The site on ribose 5-phosphate isomerase B, here from an unclassified Actinomycetota bacterium, poses a problem of mixed chemistry. Lysines and arginines lie among acidic groups, exposed loop backbone and a few nonpolar side chains, and an 85-residue minibinder has to accommodate them all. Every structure and binding outcome here comes from computation, not experiment.

Target sequence: MGSVNRLKIGIGSDHAGFCYKEEIKKWLAENGYDVKDYGVFDEKSLLDYKCVKDLAEGVSAKKMYRGIVICGTGVAVSIVANKVKWIRAAVCNDIYTAIKSRQHNDLNILALGSRVVGLGHALEIVQTWLNTGFEGGRHSQRNKYIASLED

Starting binder sequence: GELEDSKEFYEKAKKLIKKDPQYYYEYANLFHKGKISLEFFEKLAKVAVKLDSSLNIAYDYVQYLRRAGYKEEAAKAYDEAEASQ

This is the structural model for those sequences.
């Protein structure tokens, strides 16, 4: 279903994050987002982070507004995403970090750990992260410095 | 009067955004807090969108409108952002 006026969110995971990815995808659709699922598509998928890289490229190219990636801890998917130019990804396994990642760093890819955070808490993190604005100001200059490291 | 003060505040905001379009986000936070009107915020958003080659400001504007309950305005803004690509 095409979604006029729906913001595009990419979602991806490895096998450990698959079940959380499916639940978060449902939540996003119910909350008015146009979701593109980059995989993996079952729990038996090999450890292949290409779907995370493809998602990150979609965010970098402005094909996706933001991305959400899940693995066991969030660490590996965050690392993979950050290899793509202009991506700011971080593990946010708590509400405080999710808020600050938006306010201070304009995080464009959220990473979650399915073995670290319970599903209900993960859904609250996603909701909070998507609804927290970037503060700009001095944080813009810091983000410009971070982006310059990719030259 | 208040109208004149609004014009002065707008011109100051516009100057800041022209120097660095990231100042837009400070006004977005004021809009979220109910400190500036939709009309005022929309004028600034149009300036910032033209200056932001990343298009992030355009889509962030859509999200701010959705958060504030302006569904029709958000739909229009989304269509405009899509058309600009």

The starting binder meets the target mainly through helices 2, 4 and 5. Each design edits the baseline, meaning the best binder so far, and is judged against it. Edited residues are always the binder's.

The first design puts glycine in place of Leu55 and isoleucine in place of Arg67. Per the model, binding moves upward. Position 55, in a loop, has no lasting target contact either way. On helix 4, Arg67 lies against the target's Asn131 and hydrogen-bonds to its backbone, while isoleucine keeps only the packing. The binder's Gln63 and Arg66 gain packing against the target's Tyr65 and Tyr33, respectively. A compact side chain may let the helix settle closer, though the glycine could also contribute. Both edits enter the baseline.

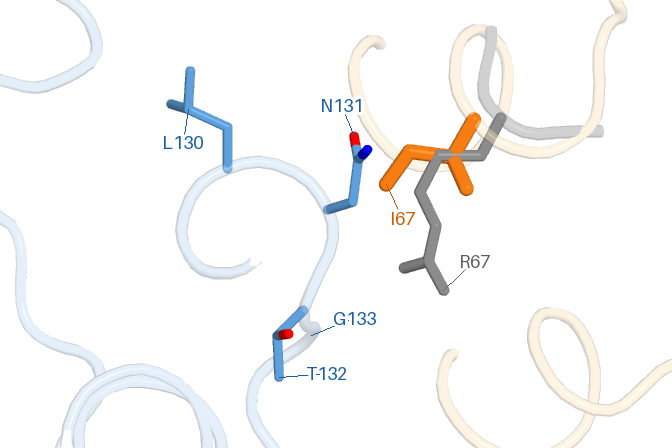
Isoleucine in place of Arg67 near the target's Leu130 to Gly133, with the old side chain gray, the new one orange and target residues blue. In every panel, a dashed line is a polar contact in that particular model; some don't hold up in repeat predictions, and the text doesn't count them.

With glycine in place of Ala45, glutamate in place of Gln63 and arginine in place of Ile67, predicted binding appears essentially unaffected. Position 45, in helix 3, stays clear of the target. Glu63 still rests on the target's Leu7 and Tyr65 but loses glutamine's hydrogen bonds to Tyr33 and the Leu130 backbone. The restored arginine packs against the target's Asn131 much as isoleucine does. New binder contacts with the target's Lys62 may offset the losses. The baseline stands.

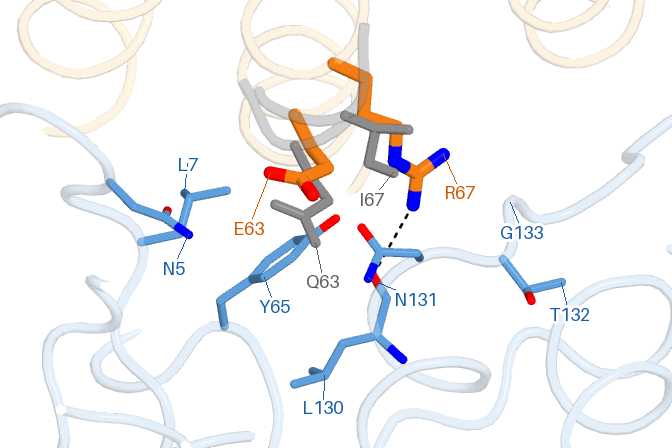
Glutamate in place of Gln63 and arginine in place of Ile67, with the target's Leu7, Tyr65, Leu130 and Asn131.

Serine in place of Arg66, together with valine in place of Tyr78, is predicted to be unfavorable. The binder's Arg66 hydrogen-bonds to the target's Tyr33 and Asn31 backbone, whereas serine only grazes Asn5. On helix 5, Tyr78 covers the target's Val4 through Leu7, but valine reaches just Arg6. Both replacements are probably too short to span the gap, and neither is kept.

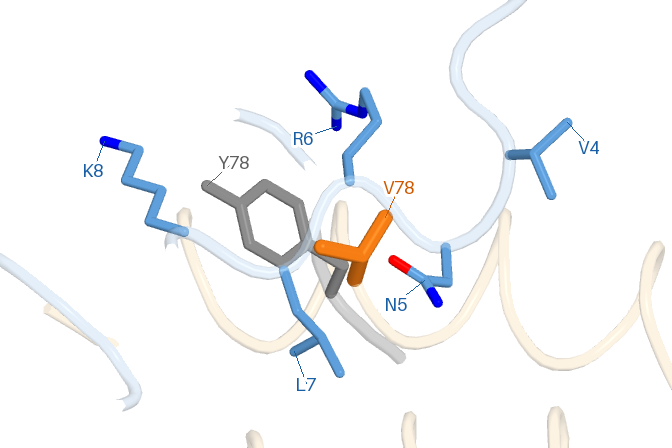
Valine in place of Tyr78, beside the target's Val4 to Lys8.

As a result of aspartate in place of Gln22, aspartate in place of Asn56 and histidine in place of Tyr64, modelled affinity is gained. On helix 2, Asp22 adds a hydrogen bond to its existing contact with the target's Ser140. On helix 4, Asp56 turns a hydrogen bond with the target's Lys62 into a salt bridge. His64 only brushes the target's Gly133, giving up tyrosine's packing there and its bond to the Phe134 backbone. The binder's Asp60 also ceases to crowd the like charge of the target's Asp106. Better electrostatics is a plausible cause, though no edit is isolated. All three are carried forward.

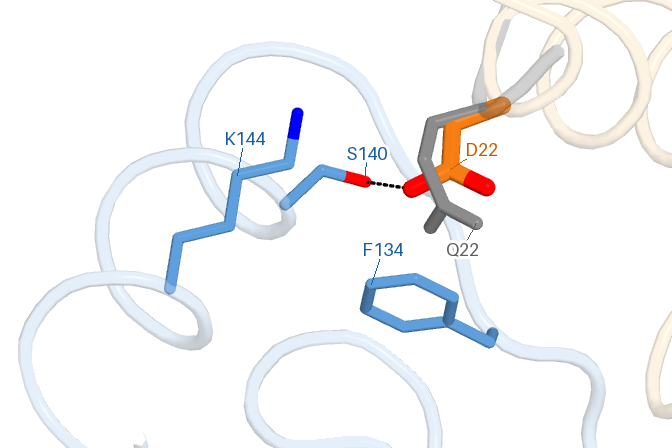
Aspartate in place of Gln22, with the target's Phe134, Ser140 and Lys144.

After lysine in place of Tyr25, methionine in place of Asn29 and tryptophan in place of Arg66, computed binding moves sharply downward. On helix 2, Lys25 still meets the target's Phe134, but without an aromatic ring, and Met29 gains packing against Glu135. Trp66 lies against the target's Ser3 to Asn5 and Gly32, abandoning arginine's bonds to Asn31 and Tyr33. The binder's Gln63 loses its own bond to that tyrosine. The added bulk seems a poor exchange for these polar contacts, and the baseline is unchanged.

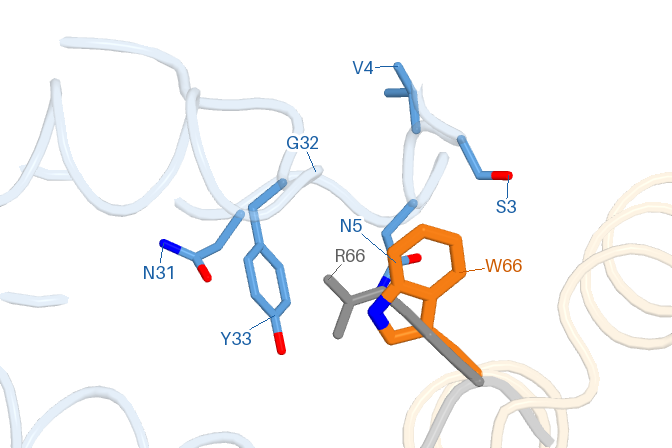
Tryptophan in place of Arg66, among the target's Ser3 to Asn5 and Asn31 to Tyr33.

In the presence of lysine in place of Tyr23 and asparagine in place of Asp60, binding appears enhanced in the model. Neither residue at position 23 holds a target contact. Asp60 makes only glancing contact with the target's Arg102, but Asn60 hydrogen-bonds to the target's Arg66, Arg102 and Asp106. A neutral amide both donates and accepts hydrogen bonds, which probably suits this cluster of opposite charges. The binder also shifts: its Asp56 gains a salt bridge to the target's Arg88, while its Tyr59 and Val62 leave the target's Leu7. Both edits join the baseline, with their separate shares unknown.

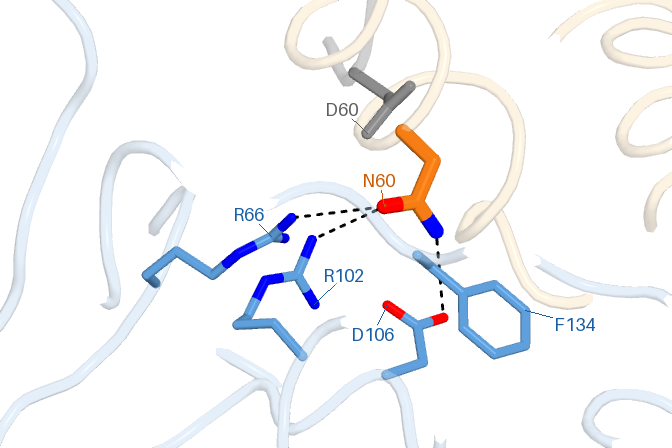
Asparagine in place of Asp60, with the target's Arg66, Arg102, Asp106 and Phe134.

Glutamine in place of Asp20, paired with aspartate in place of Glu82, is strongly unfavorable in the prediction. In the baseline, Asp20 in a loop and Glu82 on helix 5 form salt bridges with the target's Lys144 and Lys8, respectively. One edit removes a charge and the other shortens its reach, which could loosen both anchors. The model cannot place this binder reliably, so new contacts cannot be read. Both edits are dropped.

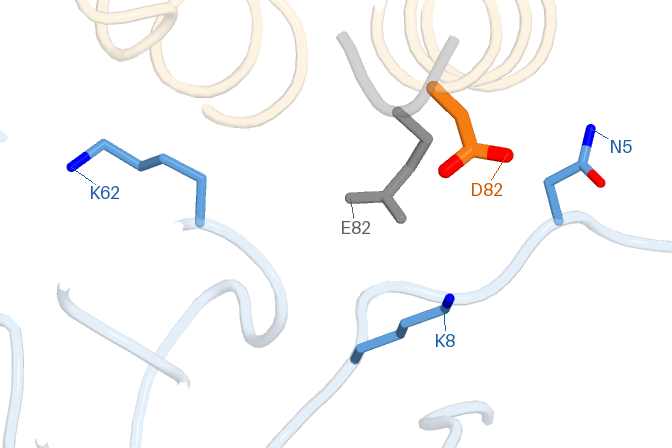
Aspartate in place of Glu82, near the target's Asn5, Lys8 and Lys62.

With serine in place of Asp56 and aspartate in place of Glu82, predicted affinity is lost. Ser56 offers a hydrogen bond to the target's Arg88 where aspartate has salt bridges to both Lys62 and Arg88. Asp82 retains the bridge to the target's Lys8, which points toward position 56 as the cost. It also suggests that the preceding design's steeper fall involves the loss of Asp20. The baseline stays.

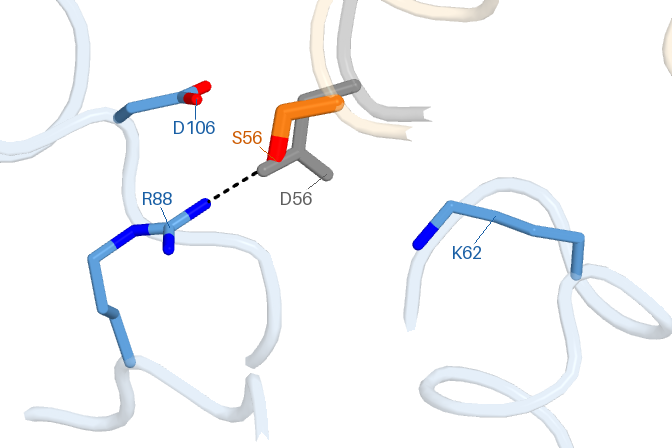
Serine in place of Asp56, with the target's Lys62, Arg88 and Asp106.

Per the model, methionine in place of Tyr25 and glutamate in place of Gln63 move binding far downward. Met25 touches the target's Phe134 and Gly136 but loses tyrosine's contact with Glu135. Glu63 trades the bond to the target's Leu130 backbone for salt bridges to the target's Arg66 and Arg102, while the binder's Asp56 loses its bridge to Arg88. An earlier design tolerates Glu63, albeit before the pose shift, so the missing ring at 25 is the likelier cause. Neither edit is retained.

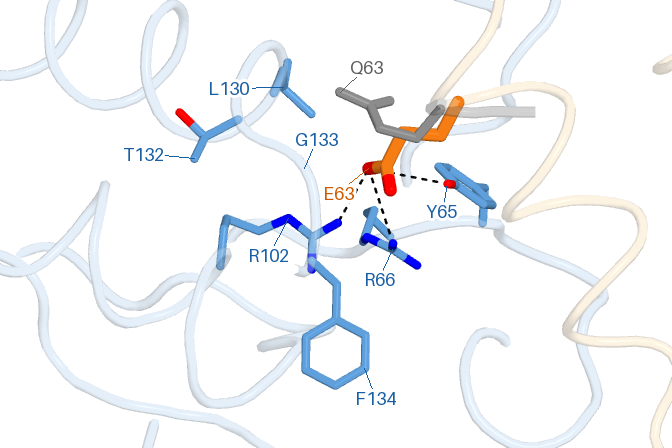
Glutamate in place of Gln63, with the target's Tyr65, Arg66, Arg102 and Leu130.

Given lysine in place of Asn60 and methionine in place of Glu82, modelled binding appears greatly diminished. Lys60 pairs with the target's Asp106 and reaches Phe134, but it forfeits asparagine's hydrogen bonds and brings positive charge close to Arg88. Met82 cannot form the salt bridge to the target's Lys8 and only skims Lys62 and Lys63. Both edits appear to mismatch a basic surface, and both are discarded.

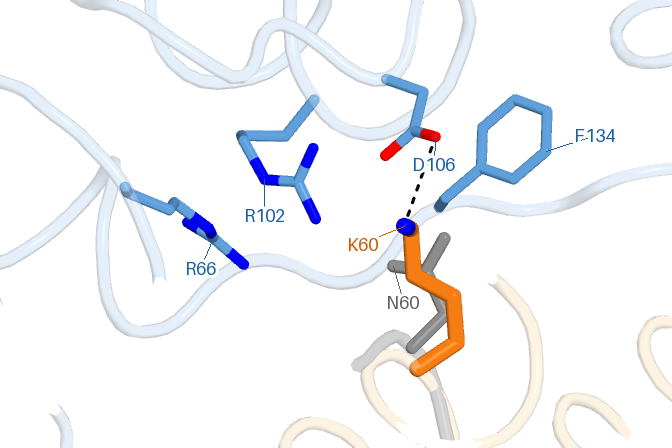
Lysine in place of Asn60, with the target's Arg66, Arg102, Asp106 and Phe134.

Lysine in place of Asp56, combined with tyrosine in place of Arg66, is computed to be highly unfavorable. No dependable binding arrangement emerges, so only the old contacts offer clues. Position 56 faces the target's Lys62 and Arg88, which would be expected to repel a lysine. The binder's Arg66 by now lies along the target's Leu7 and bonds to Tyr33 and the Leu130 backbone, a reach that a rigid ring may not reproduce. The baseline holds.

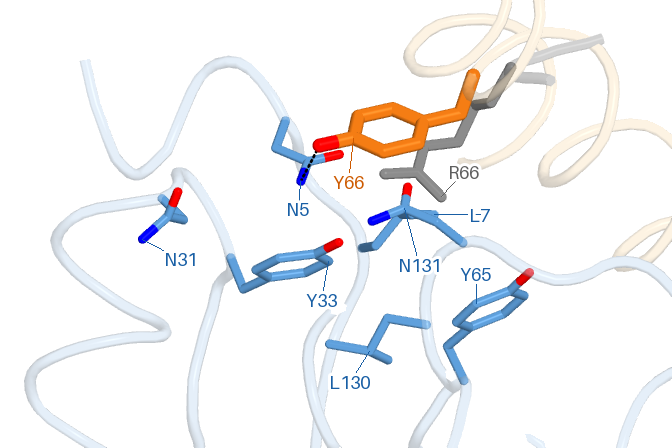
Tyrosine in place of Arg66, near the target's Leu7, Tyr33 and Leu130.

As a result of phenylalanine in place of Tyr78 and leucine in place of Asp79, some affinity is predicted to be lost. Phe78 preserves packing against the target's Arg6, Leu7 and Tyr65 and adds Lys8, but lacks tyrosine's hydrogen bond to the Lys8 backbone. Leu79 meets the target's Val4 and Asn5, where aspartate has no stable contact. The extra nonpolar contact apparently fails to repay the lost hydroxyl, though leucine may carry its own cost. The edits are set aside.

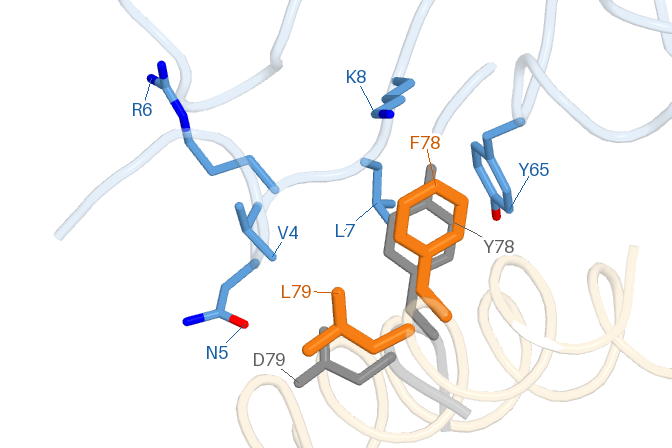
Phenylalanine in place of Tyr78 and leucine in place of Asp79, with the target's Val4 to Lys8 and Tyr65.

After asparagine in place of Asp56, arginine in place of Gln63 and glutamate in place of Gln85, predicted binding moves steeply downward. The binder's position becomes uncertain. Asn56 removes the charge that pairs with the target's Lys62 and Arg88, and Arg63 would put positive charge near the target's Arg66 and Arg102. Glu85 alters the terminal residue that bonds to the target's Lys62 backbone. Blame cannot be divided, and none is kept.

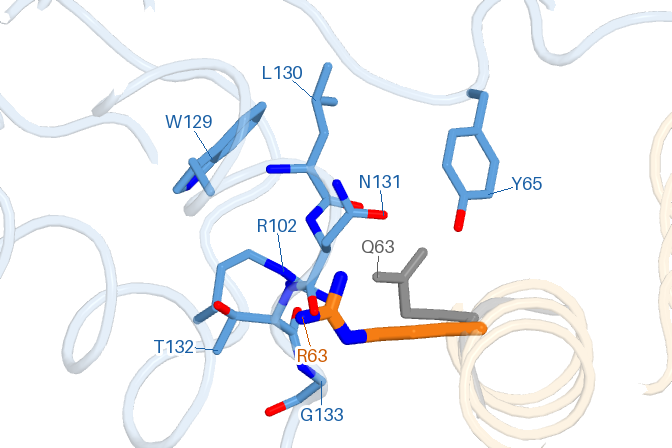
Arginine in place of Gln63, overlaid on the earlier design's pose, with the target's Tyr65, Arg102 and Leu130.

With tyrosine in place of Val62, leucine in place of Ile67 and lysine in place of Gln85, computed binding appears much diminished, and the model finds no trustworthy placement. In the baseline, these binder positions rest against the target's Tyr65, Thr132 and Lys62, respectively. Tyrosine may overfill its space, leucine changes the shape of the contact, and lysine could repel the target's lysine. These remain guesses, and the baseline is retained.

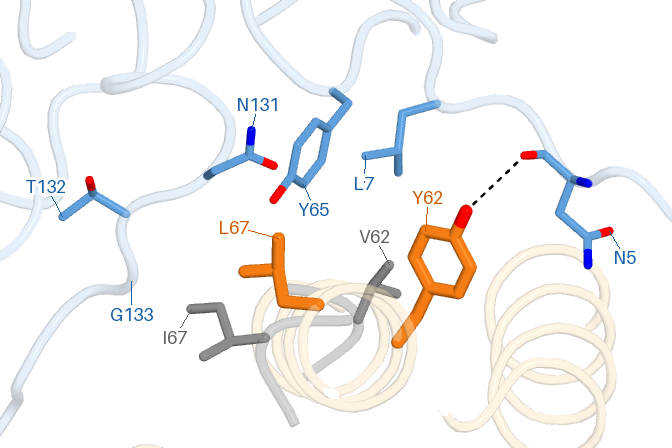
Tyrosine in place of Val62 and leucine in place of Ile67, with the target's Leu7, Tyr65, Asn131 and Thr132.

Alanine in place of His32, alongside aspartate in place of Gln63, has no appreciable predicted effect. Position 32, on helix 2, does not engage the target. Asp63 keeps the hydrogen bond to the target's Tyr65 and exchanges the Leu130 backbone bond for salt bridges to the target's Arg66 and Arg102. The binder's Arg66 switches its hydrogen bond from the target's Tyr33 to Tyr65. The exchanges seem to balance, perhaps because burying a charge costs what its bridges return. The baseline remains.

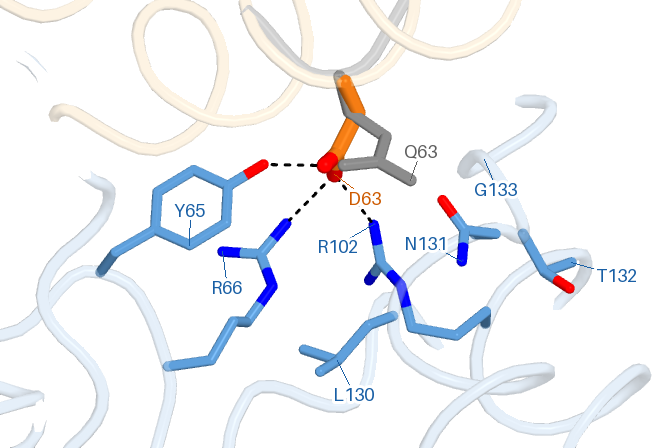
Aspartate in place of Gln63, with the target's Tyr65, Arg66, Arg102 and Leu130.

With asparagine in place of Asp56, phenylalanine in place of His64 and lysine in place of Arg66, much of the modelled affinity is lost. Asn56 has only a hydrogen bond to the target's Lys62, with no salt bridges. Phe64 leans on the target's Gly133 but cannot make histidine's bond to the Phe134 backbone. Lys66 keeps the target's Leu7 and Tyr33, swapping the Leu130 backbone for Asn131. Each edit gives up a baseline polar contact, so the costs may accumulate. None is adopted.

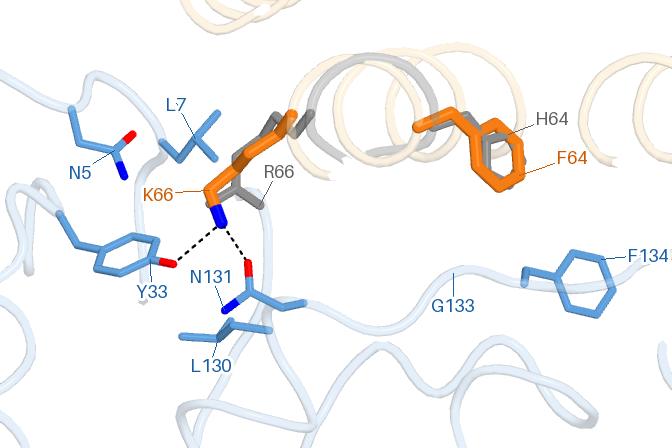
Lysine in place of Arg66 and phenylalanine in place of His64, with the target's Leu7, Tyr33, Leu130, Asn131, Gly133 and Phe134.

The best design overall carries Asp22, Lys23, Gly55, Asp56, Asn60, His64 and Ile67. It is predicted to bind far better than the starting binder, with a confidently modelled interface.

Final binder sequence: GELEDSKEFYEKAKKLIKKDPDKYYEYANLFHKGKISLEFFEKLAKVAVKLDSSGDIAYNYVQHLRIAGYKEEAAKAYDEAEASQ

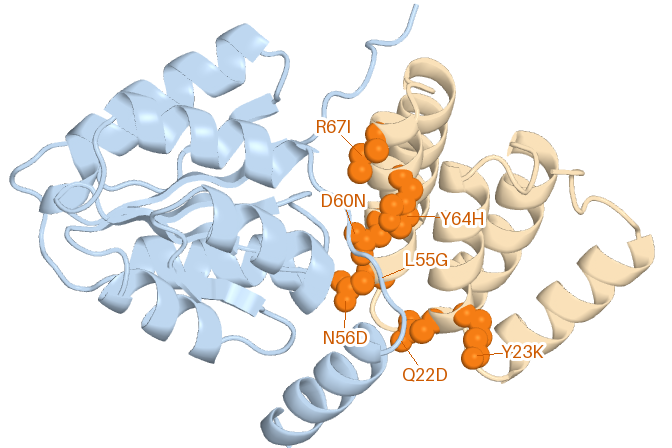
The whole final complex, with the target pale blue, the binder pale orange and side chains that differ from the start as orange spheres.

Because the edits come in groups, the preferences at single positions are inferences. The predictions favor acidic binder residues facing the target's basic groups: Asp20 and Asp22 at Lys144, Asp56 at Lys62 and Arg88, and Glu82 at Lys8. Every design that removes the charge from Asp56 fares worse. At binder position 60 they favor a neutral amide, able to bond with the target's Arg66, Arg102 and Asp106 together. Position 63 accepts glutamine or aspartate, with mixed evidence for glutamate.

The predictions also favor binder tyrosines at 25, over the target's Phe134 to Gly136, and at 78, where the ring covers Arg6, Leu7 and Tyr65 and the hydroxyl can reach the Lys8 backbone. Arginine is preferred at binder position 66, reaching the target's Tyr33 and Leu130. The binder's Val62, His64 and Ile67 complete the helix 4 face, though the evidence for each is thinner. They disfavor positive charge at binder positions 56, 60 and 63, loss of either tyrosine, and trading established hydrogen bonds or salt bridges for nonpolar bulk.